# Nanobody design against a non-heme iron oxygenase ferredoxin subunit

The target is a non-heme iron oxygenase ferredoxin subunit from Sphingomonadaceae.

Target sequence: MSRFVPVPGAATLADNAALAVEIDGTAVLVCRSGDSFHAIANQCTHADEPLTCGRIRNGWIACPAHGARFDLASGEVYGPPATEALRTFPVRVTEGVVEVAVSVA

Starting nanobody, numbered sequentially along the chain: EVQLQASGGGLVQPGGSLRLSCAASGILSSFLLMSWYRQAPGKQREVVATIFDDDEEGYQDSVEGRFTISRDMAKNTVYLQMNSLKPEDTAVYFCNARDRRDKRVEYWGQGTQVTVSS

The predicted pose of the binder on its target:
């Protein structure tokens, strides 16, 4: 059963901005792209670097270390240097509050 | 119907250079990104370099510093300049494009052979 956890501050994110949080021991990056919110693992699959300061455009995020790009909705890698997709997490907005569900390890 | 035509492969000595070209039948701005892939005998196809619609570039670790991807919007062509070639770069090289409007749609060109041998 998925448990959705509120992420304070995420609802006020600017377009193409992100908020780093830890949910049940998992590093998560909550991102806004247009009117949509996404949640991804806050660890690039190329070099394990945080994505916190990554550039977000057109529904993708670029890792600040080596520029690996990932689709925010699916986690799909968009070419090198990364070769593995990011883990994504379900997101919903309930009464103006952004919530994220992670699988508790 | 988008068509991609890759060319420029050949036989070259170690340390040599080649430039691959990928001509698109459509306008390059209709793509989110274009990539070069390669496949050596008995190996899985792997991405080598990618150029995005904002001209940012990404490279596989083993080719960074040696290969350069670029594009010419007027000719609707993407290039891969390959310098300091090594025998392990021997492969069939393919170009690929991903549609901007539907990111699940990919287009593939025919391969061009690159052989690096002493």

All structures and binding effects described here are computed predictions, and none comes from an experiment.

## The surface around the target's Tyr78 and Pro80

How does G58D+Y59W, in the binder's CDR2, compare with the starting design?

Result: The pair is predicted to weaken binding. The binder's Gly58 only grazes the target's Pro80, and its Tyr59 lies lightly against Pro80 and Pro81. With aspartate and tryptophan in their place, the complex cannot be modelled with confidence. A new charge or a larger ring may fit poorly beside this proline loop, but the two effects cannot be separated. The starting sequence remains the working design.

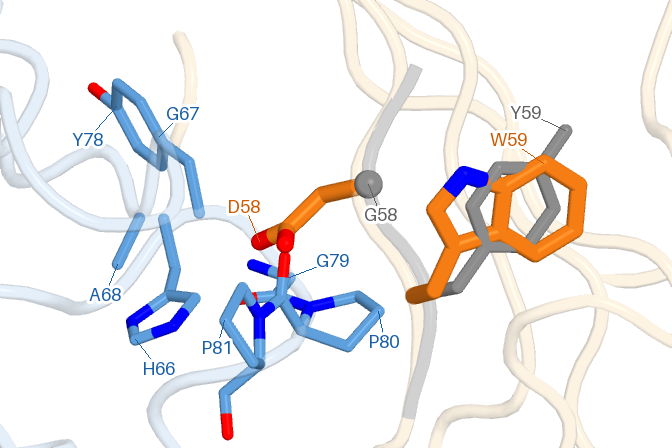
G58D+Y59W is laid onto the earlier design's pose near the target's Gly67, Pro80 and Pro81, with old side chains in gray, new ones in orange and target residues in blue. Only one of the repeated predictions is pictured each time, with dashes for its possible hydrogen bonds; a bond that most other predictions lack is treated as absent in the text.

What does L32F, in CDR1, do to the working design?

Result: This edit is predicted to strengthen binding. The binder's Leu32 packs against the target's Tyr78, while Phe32 keeps that contact and also reaches the target's Trp60. A broad, flat ring probably covers these aromatic side chains better than leucine can. Elsewhere, an unfavorable approach between the binder's Glu106 and the target's Glu76, both negative, disappears. L32F joins the working design.

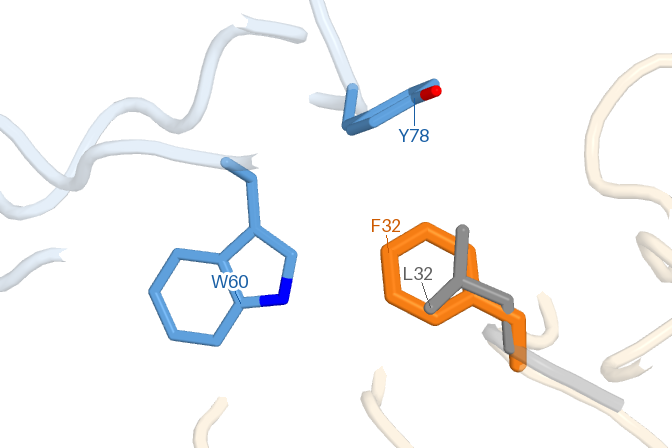
L32F is shown with the target's Trp60 and Tyr78.

How does the design fare with T50E, in CDR2?

Result: It comes out far behind in the prediction. The binder's Thr50 makes only glancing contact with the target's Gly79 and Pro80, yet glutamate here leaves no reliable model of the complex. That stretch of the target offers no positive side chain, so a plausible cost is burying a carboxylate without a partner. Thr50 stays.

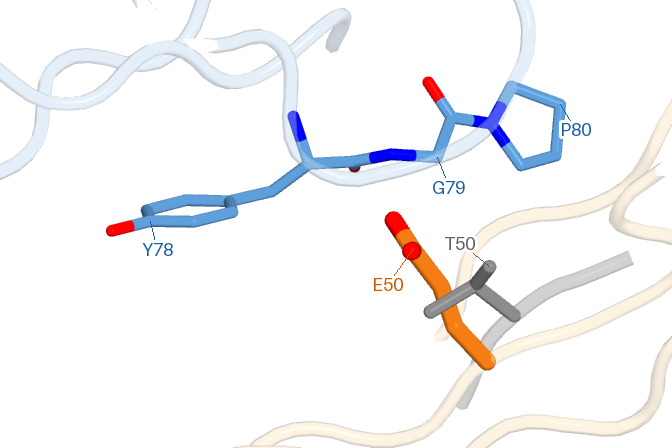
T50E is shown beside the target's Tyr78, Gly79 and Pro80.

What follows from L33T+E56P, which alters both CDR1 and CDR2?

Result: The combination is predicted to be strongly deleterious. In the working design, the binder's Leu33 rests on the target's Tyr78, and its Glu56 forms a salt bridge with the target's Arg55 while lying against Arg69. The variant has no dependable docked position. Threonine offers less nonpolar surface, and proline removes a charge and constrains the backbone, so either could be responsible. Neither edit is kept.

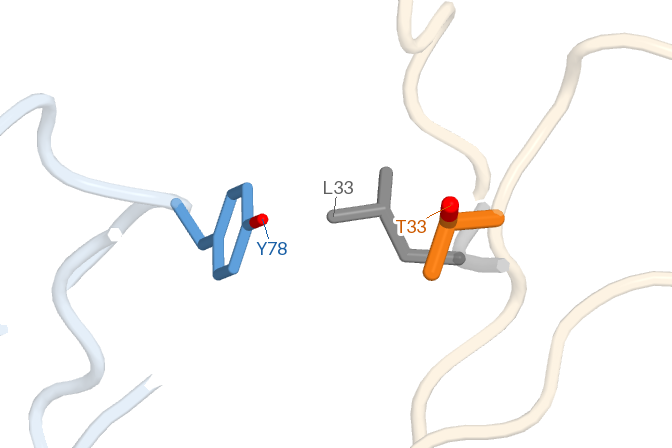
The L33T edit is shown with the target's Tyr78.

Where does F32S, in CDR1, leave the design?

Result: The serine design is far inferior by the score. The binder's Phe32 spans the target's Trp60 and Tyr78, and without it the prediction settles on no convincing arrangement. Serine is small and polar, and presumably leaves both rings uncovered. Together with the leucine comparison, this suggests that position 32 needs nonpolar bulk. Phe32 is retained.

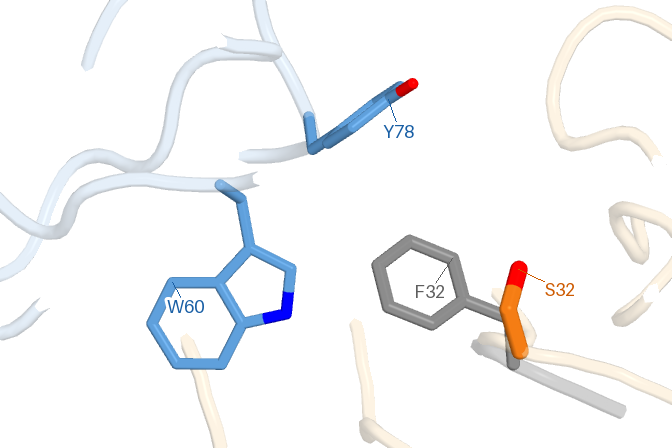
F32S is shown against the target's Trp60 and Tyr78.

What is the effect of R98F, in CDR3?

Result: It is predicted to weaken binding sharply. The binder's Arg98 forms a salt bridge with the target's Glu76 and also packs against Tyr78. With Phe98, the binder's placement becomes uncertain. Phenylalanine could in principle lie against a tyrosine, but it cannot pair with a carboxylate, so arginine's combination of reach and charge seems to matter. The working design keeps Arg98.

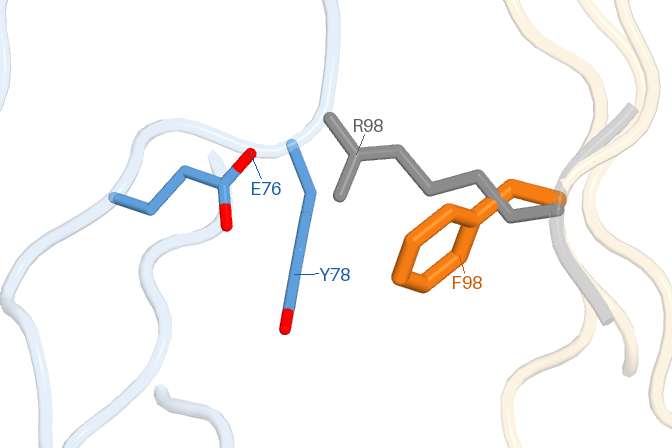
R98F is overlaid on the earlier design's pose beside the target's Glu76 and Tyr78.

How does F32E+T50D, in CDR1 and CDR2, compare with the working design?

Result: This design falls far behind in the prediction. It gives up the ring that covers the target's Trp60 and Tyr78, and the threonine that skims Gly79 and Pro80. No trustworthy complex emerges, so the new contacts are unknown. Both edits put a negative charge against uncharged side chains, in line with the earlier losses at these positions, though their shares cannot be told apart. Both are dropped.

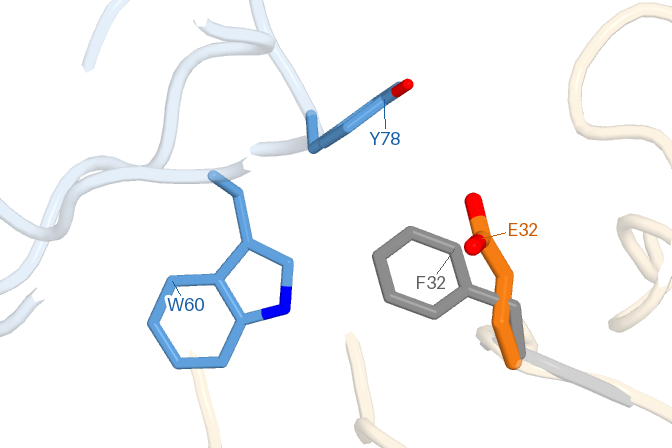
The F32E edit is superimposed on the earlier design's pose next to the target's Trp60 and Tyr78.

## The target's Arg55, Arg69 and neighboring loops

What happens with E56D+V105I, in CDR2 and CDR3?

Result: The pair is predicted to be neutral. The binder's Glu56 pairs with the target's Arg55 and lies against Arg69, whereas the shorter Asp56 both lies against Arg69 and forms its salt bridge there. The charge still finds a partner, which may be why little changes. Neither valine nor isoleucine at binder position 105 touches the target consistently. The working design is unchanged.

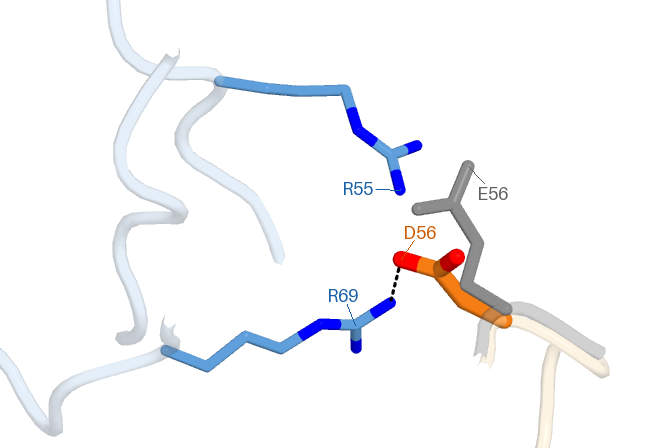
The E56D edit is shown with the target's Arg55 and Arg69.

What does Y59S, in CDR2, do on its own?

Result: The design comes out about level in the prediction. Like Tyr59, the binder's Ser59 only brushes the target's Pro80 and Pro81. Since so large a drop in size makes little difference, the tyrosine ring probably contributes little to the interface. With nothing gained, Tyr59 stays.

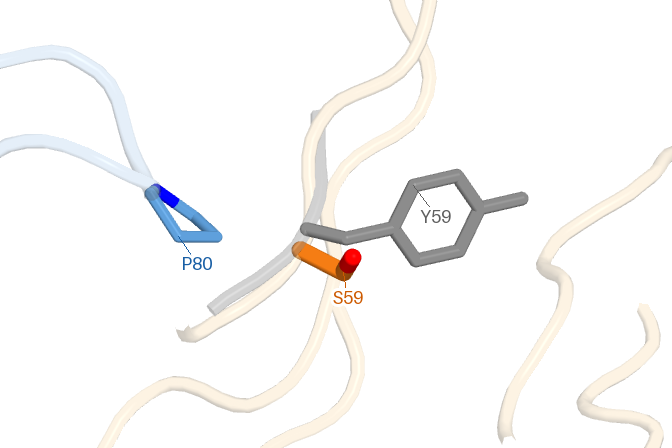
Y59S is shown near the target's Pro80.

How does the design respond to K103R+E106Q, both in CDR3?

Result: Together these edits are predicted to be beneficial. The binder's Lys103 hydrogen-bonds to the backbone of the target's Asn58 and packs against Tyr78. Arg103 keeps the hydrogen bond, although the packing is not seen in this model. Binder position 106 has no stable contact before or after.

The contacts do not explain the gain. Arginine may suit a backbone carbonyl better, or removing a negative charge may help in the vicinity of the target's Glu76, but neither edit is tested alone. Both enter the working design, alongside L32F.

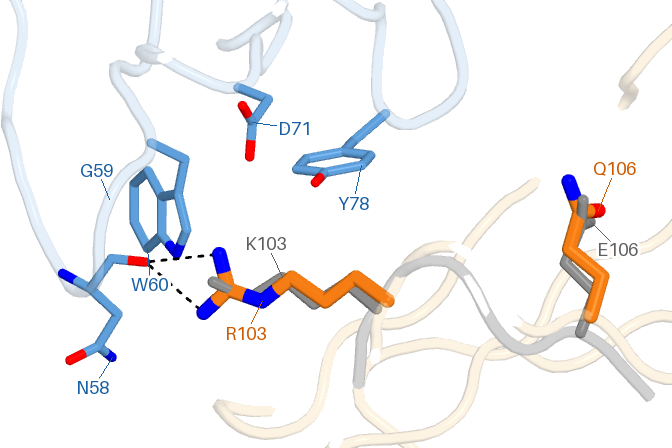
K103R+E106Q is shown with the target's Asn58, Trp60, Asp71 and Tyr78.

What does E56L, in CDR2, change?

Result: Leucine is predicted to weaken binding greatly. In the current model, the binder's Glu56 forms salt bridges with the target's Arg55 and Arg69 and also packs against Arg69. Leu56 preserves the packing but cannot make the salt bridges. Given that aspartate is tolerated, the negative charge appears to be what this position supplies. Glu56 is kept.

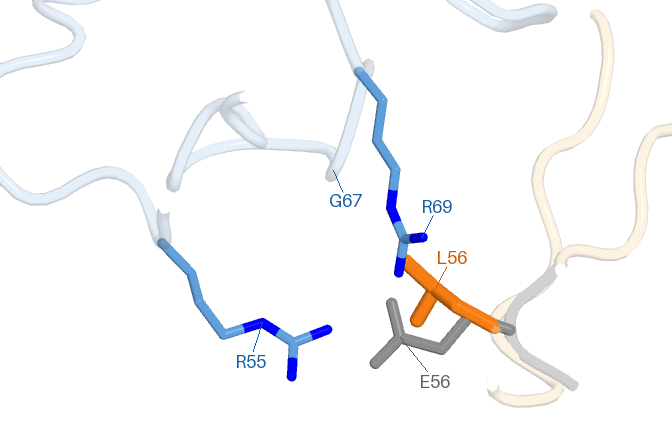
E56L is shown with the target's Arg55, Gly67 and Arg69.

How does G58N, in CDR2, compare with the working design?

Result: The asparagine design is superior by the score. Where the binder's Gly58 hardly meets the target's Pro80, its new Asn58 packs against that proline and hydrogen-bonds to the backbone of the target's Gly67 and Pro80. These contacts seem to outweigh the loss of packing between the binder's Asp61 and the target's His46.

An amide can donate hydrogen bonds to backbone carbonyls, which a charged aspartate cannot. That could account for the contrast with G58D+Y59W, although the tryptophan clouds the comparison. G58N is carried forward.

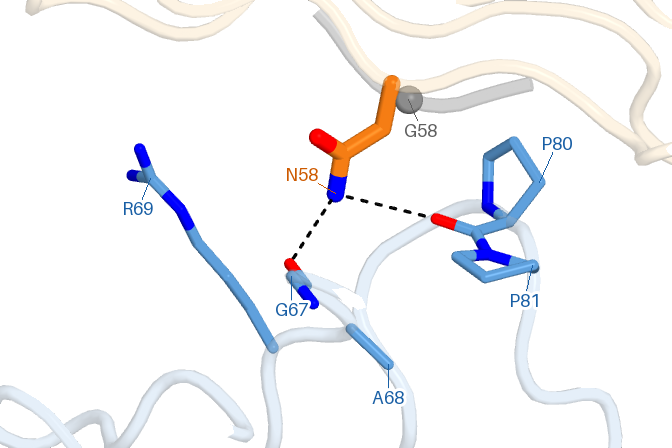
G58N is shown among the target's Gly67, Ala68, Arg69, Pro80 and Pro81.

What does E56D do alone, in this updated CDR2?

Result: It is predicted to leave binding essentially unchanged. The binder's Glu56 here pairs with the target's Arg55 and packs against Arg69, while Asp56 forms salt bridges with both and loses the packing. The exact pairing shifts between models, but either acid appears to satisfy these flexible arginines. The working design keeps Glu56.

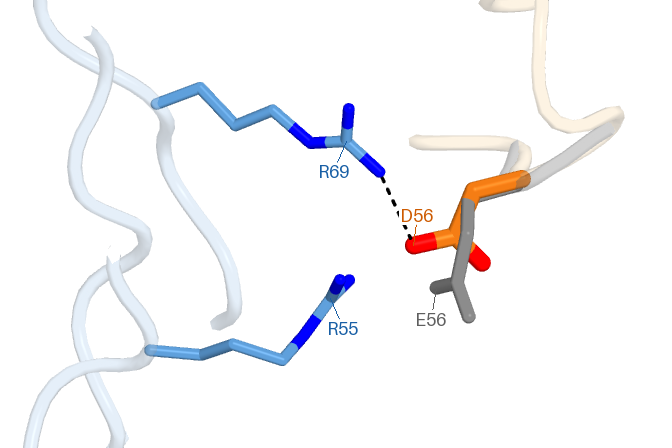
E56D is shown next to the target's Arg55 and Arg69.

## CDR2 and CDR3 across the target's face

What is the outcome of F52R, in CDR2?

Result: The edit is predicted to be highly deleterious. The binder's Phe52 packs against the target's Arg69 and Tyr78, and the arginine variant yields no credible binding geometry. An aromatic face suits both neighbors, since it can lie against a guanidinium group as well as another ring. Arginine probably spoils that fit and brings positive charge up to the target's Arg69. Phe52 remains.

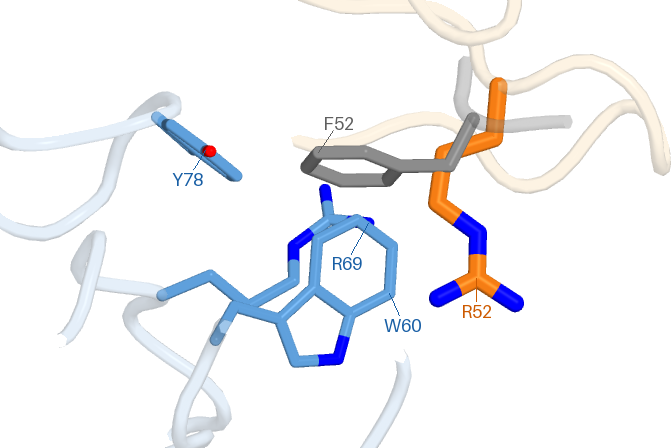
F52R is shown with the target's Trp60, Arg69 and Tyr78.

How does E57T+V105I, in CDR2 and CDR3, fare?

Result: By the score, it is roughly equal to the working design. Neither binder position holds a lasting contact with the target, before or after editing. Glu57 sits right beside Glu56 in the binder, yet its charge seems dispensable, which suggests that an acid helps only where it can reach the arginines. Neither edit is adopted.

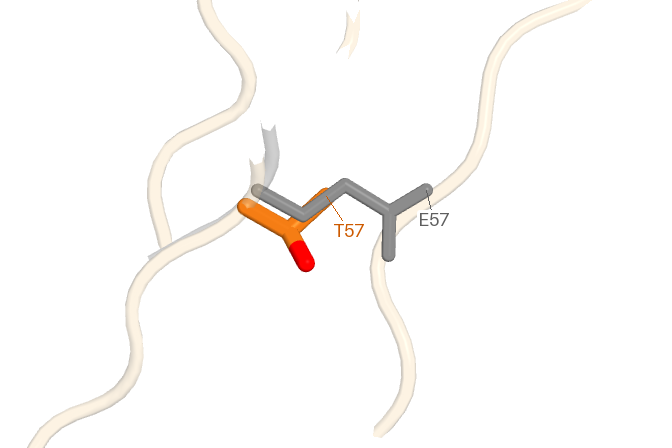
The E57T edit is shown, with no target residue close enough to be drawn.

What happens with R103N, in CDR3?

Result: The design lands well behind in the prediction, a large loss. In the working design's current model, the binder's Arg103 hydrogen-bonds to the backbone of the target's Asn58 and packs against Tyr78. Asn103 loses the hydrogen bond and only just reaches the tyrosine. It is probably too short to do what lysine and arginine both do, and it also lacks their charge. Arg103 stays.

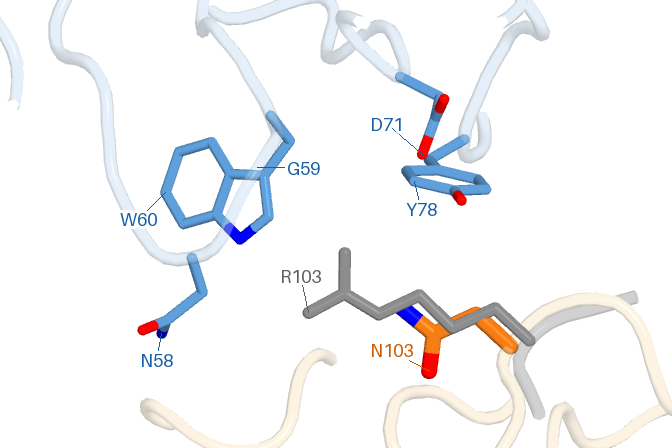
R103N is shown with the target's Asn58, Trp60, Asp71 and Tyr78.

How does E56W+R103K, in CDR2 and CDR3, compare with the working design?

Result: The pair is predicted to weaken binding severely. The binder's Trp56 packs against the target's Arg69, as Glu56 does, but the salt bridge to Arg55 is gone. Lys103 matches Arg103 in bonding to the backbone of the target's Asn58 and packing against Tyr78. The lost acid is the likelier cause, given the E56L result, though a contribution from lysine cannot be excluded. Neither edit is kept.

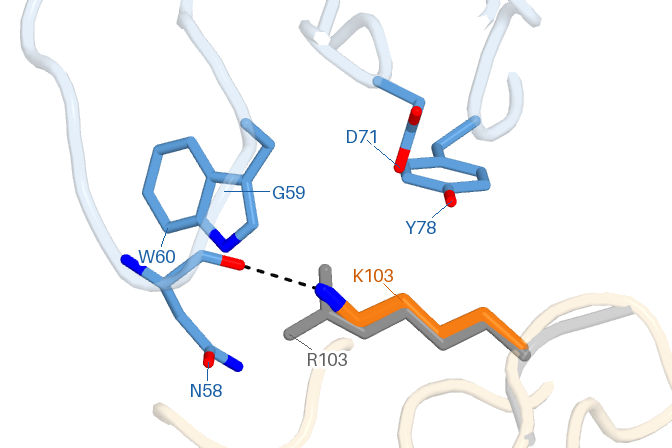
The R103K edit is shown with the target's Asn58, Trp60, Asp71 and Tyr78.

## The whole interface

The best design overall carries L32F+G58N+K103R+E106Q. It is far superior to the starting design by the score, and its interface is predicted with confidence.

Final sequence: EVQLQASGGGLVQPGGSLRLSCAASGILSSFFLMSWYRQAPGKQREVVATIFDDDEENYQDSVEGRFTISRDMAKNTVYLQMNSLKPEDTAVYFCNARDRRDRRVQYWGQGTQVTVSS

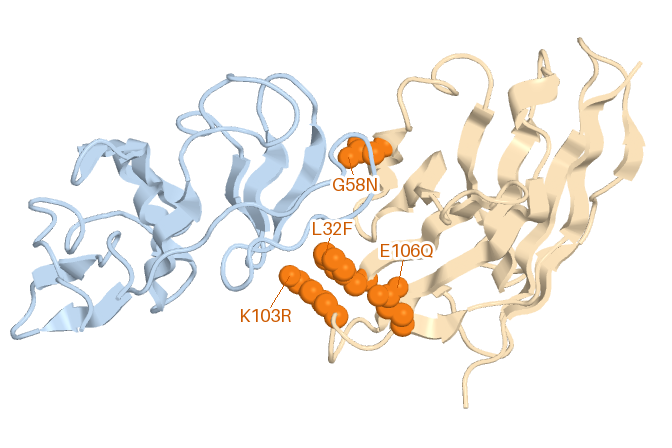
The whole final complex is shown with the target in pale blue, the binder in pale orange and the side chains that differ from the start as orange spheres.

The predictions favor a binder that surrounds the target's Tyr78. The binder's Phe32, Leu33, Phe52, Arg98 and Arg103 all pack against it. Position 32 does best with an aromatic ring that also reaches the target's Trp60, and position 52 suits one that also meets Arg69. In the framework, the binder's Val47 covers the target's Gly79 and Pro80, though it is never edited.

Around this center, the models favor well-placed charges and hydrogen bonds. Binder position 56 needs an acid, either glutamate or aspartate, facing the target's Arg55 and Arg69, which the binder's untested Asp54 also engages. Position 98 suits arginine, paired with the target's Glu76. Position 103 needs a long, basic side chain that reaches the backbone of the target's Asn58, and the best design combines arginine there with Gln106. At binder position 58, asparagine is favored for bonding to the backbone of the target's Gly67 and Pro80.

Binder positions 57, 59 and 105 appear to tolerate threonine, serine and isoleucine, respectively, without gain. The predictions argue against a small polar or acidic residue at 32, an acid at 50, arginine at 52, a nonpolar residue at 56, phenylalanine at 98 and a short side chain at 103.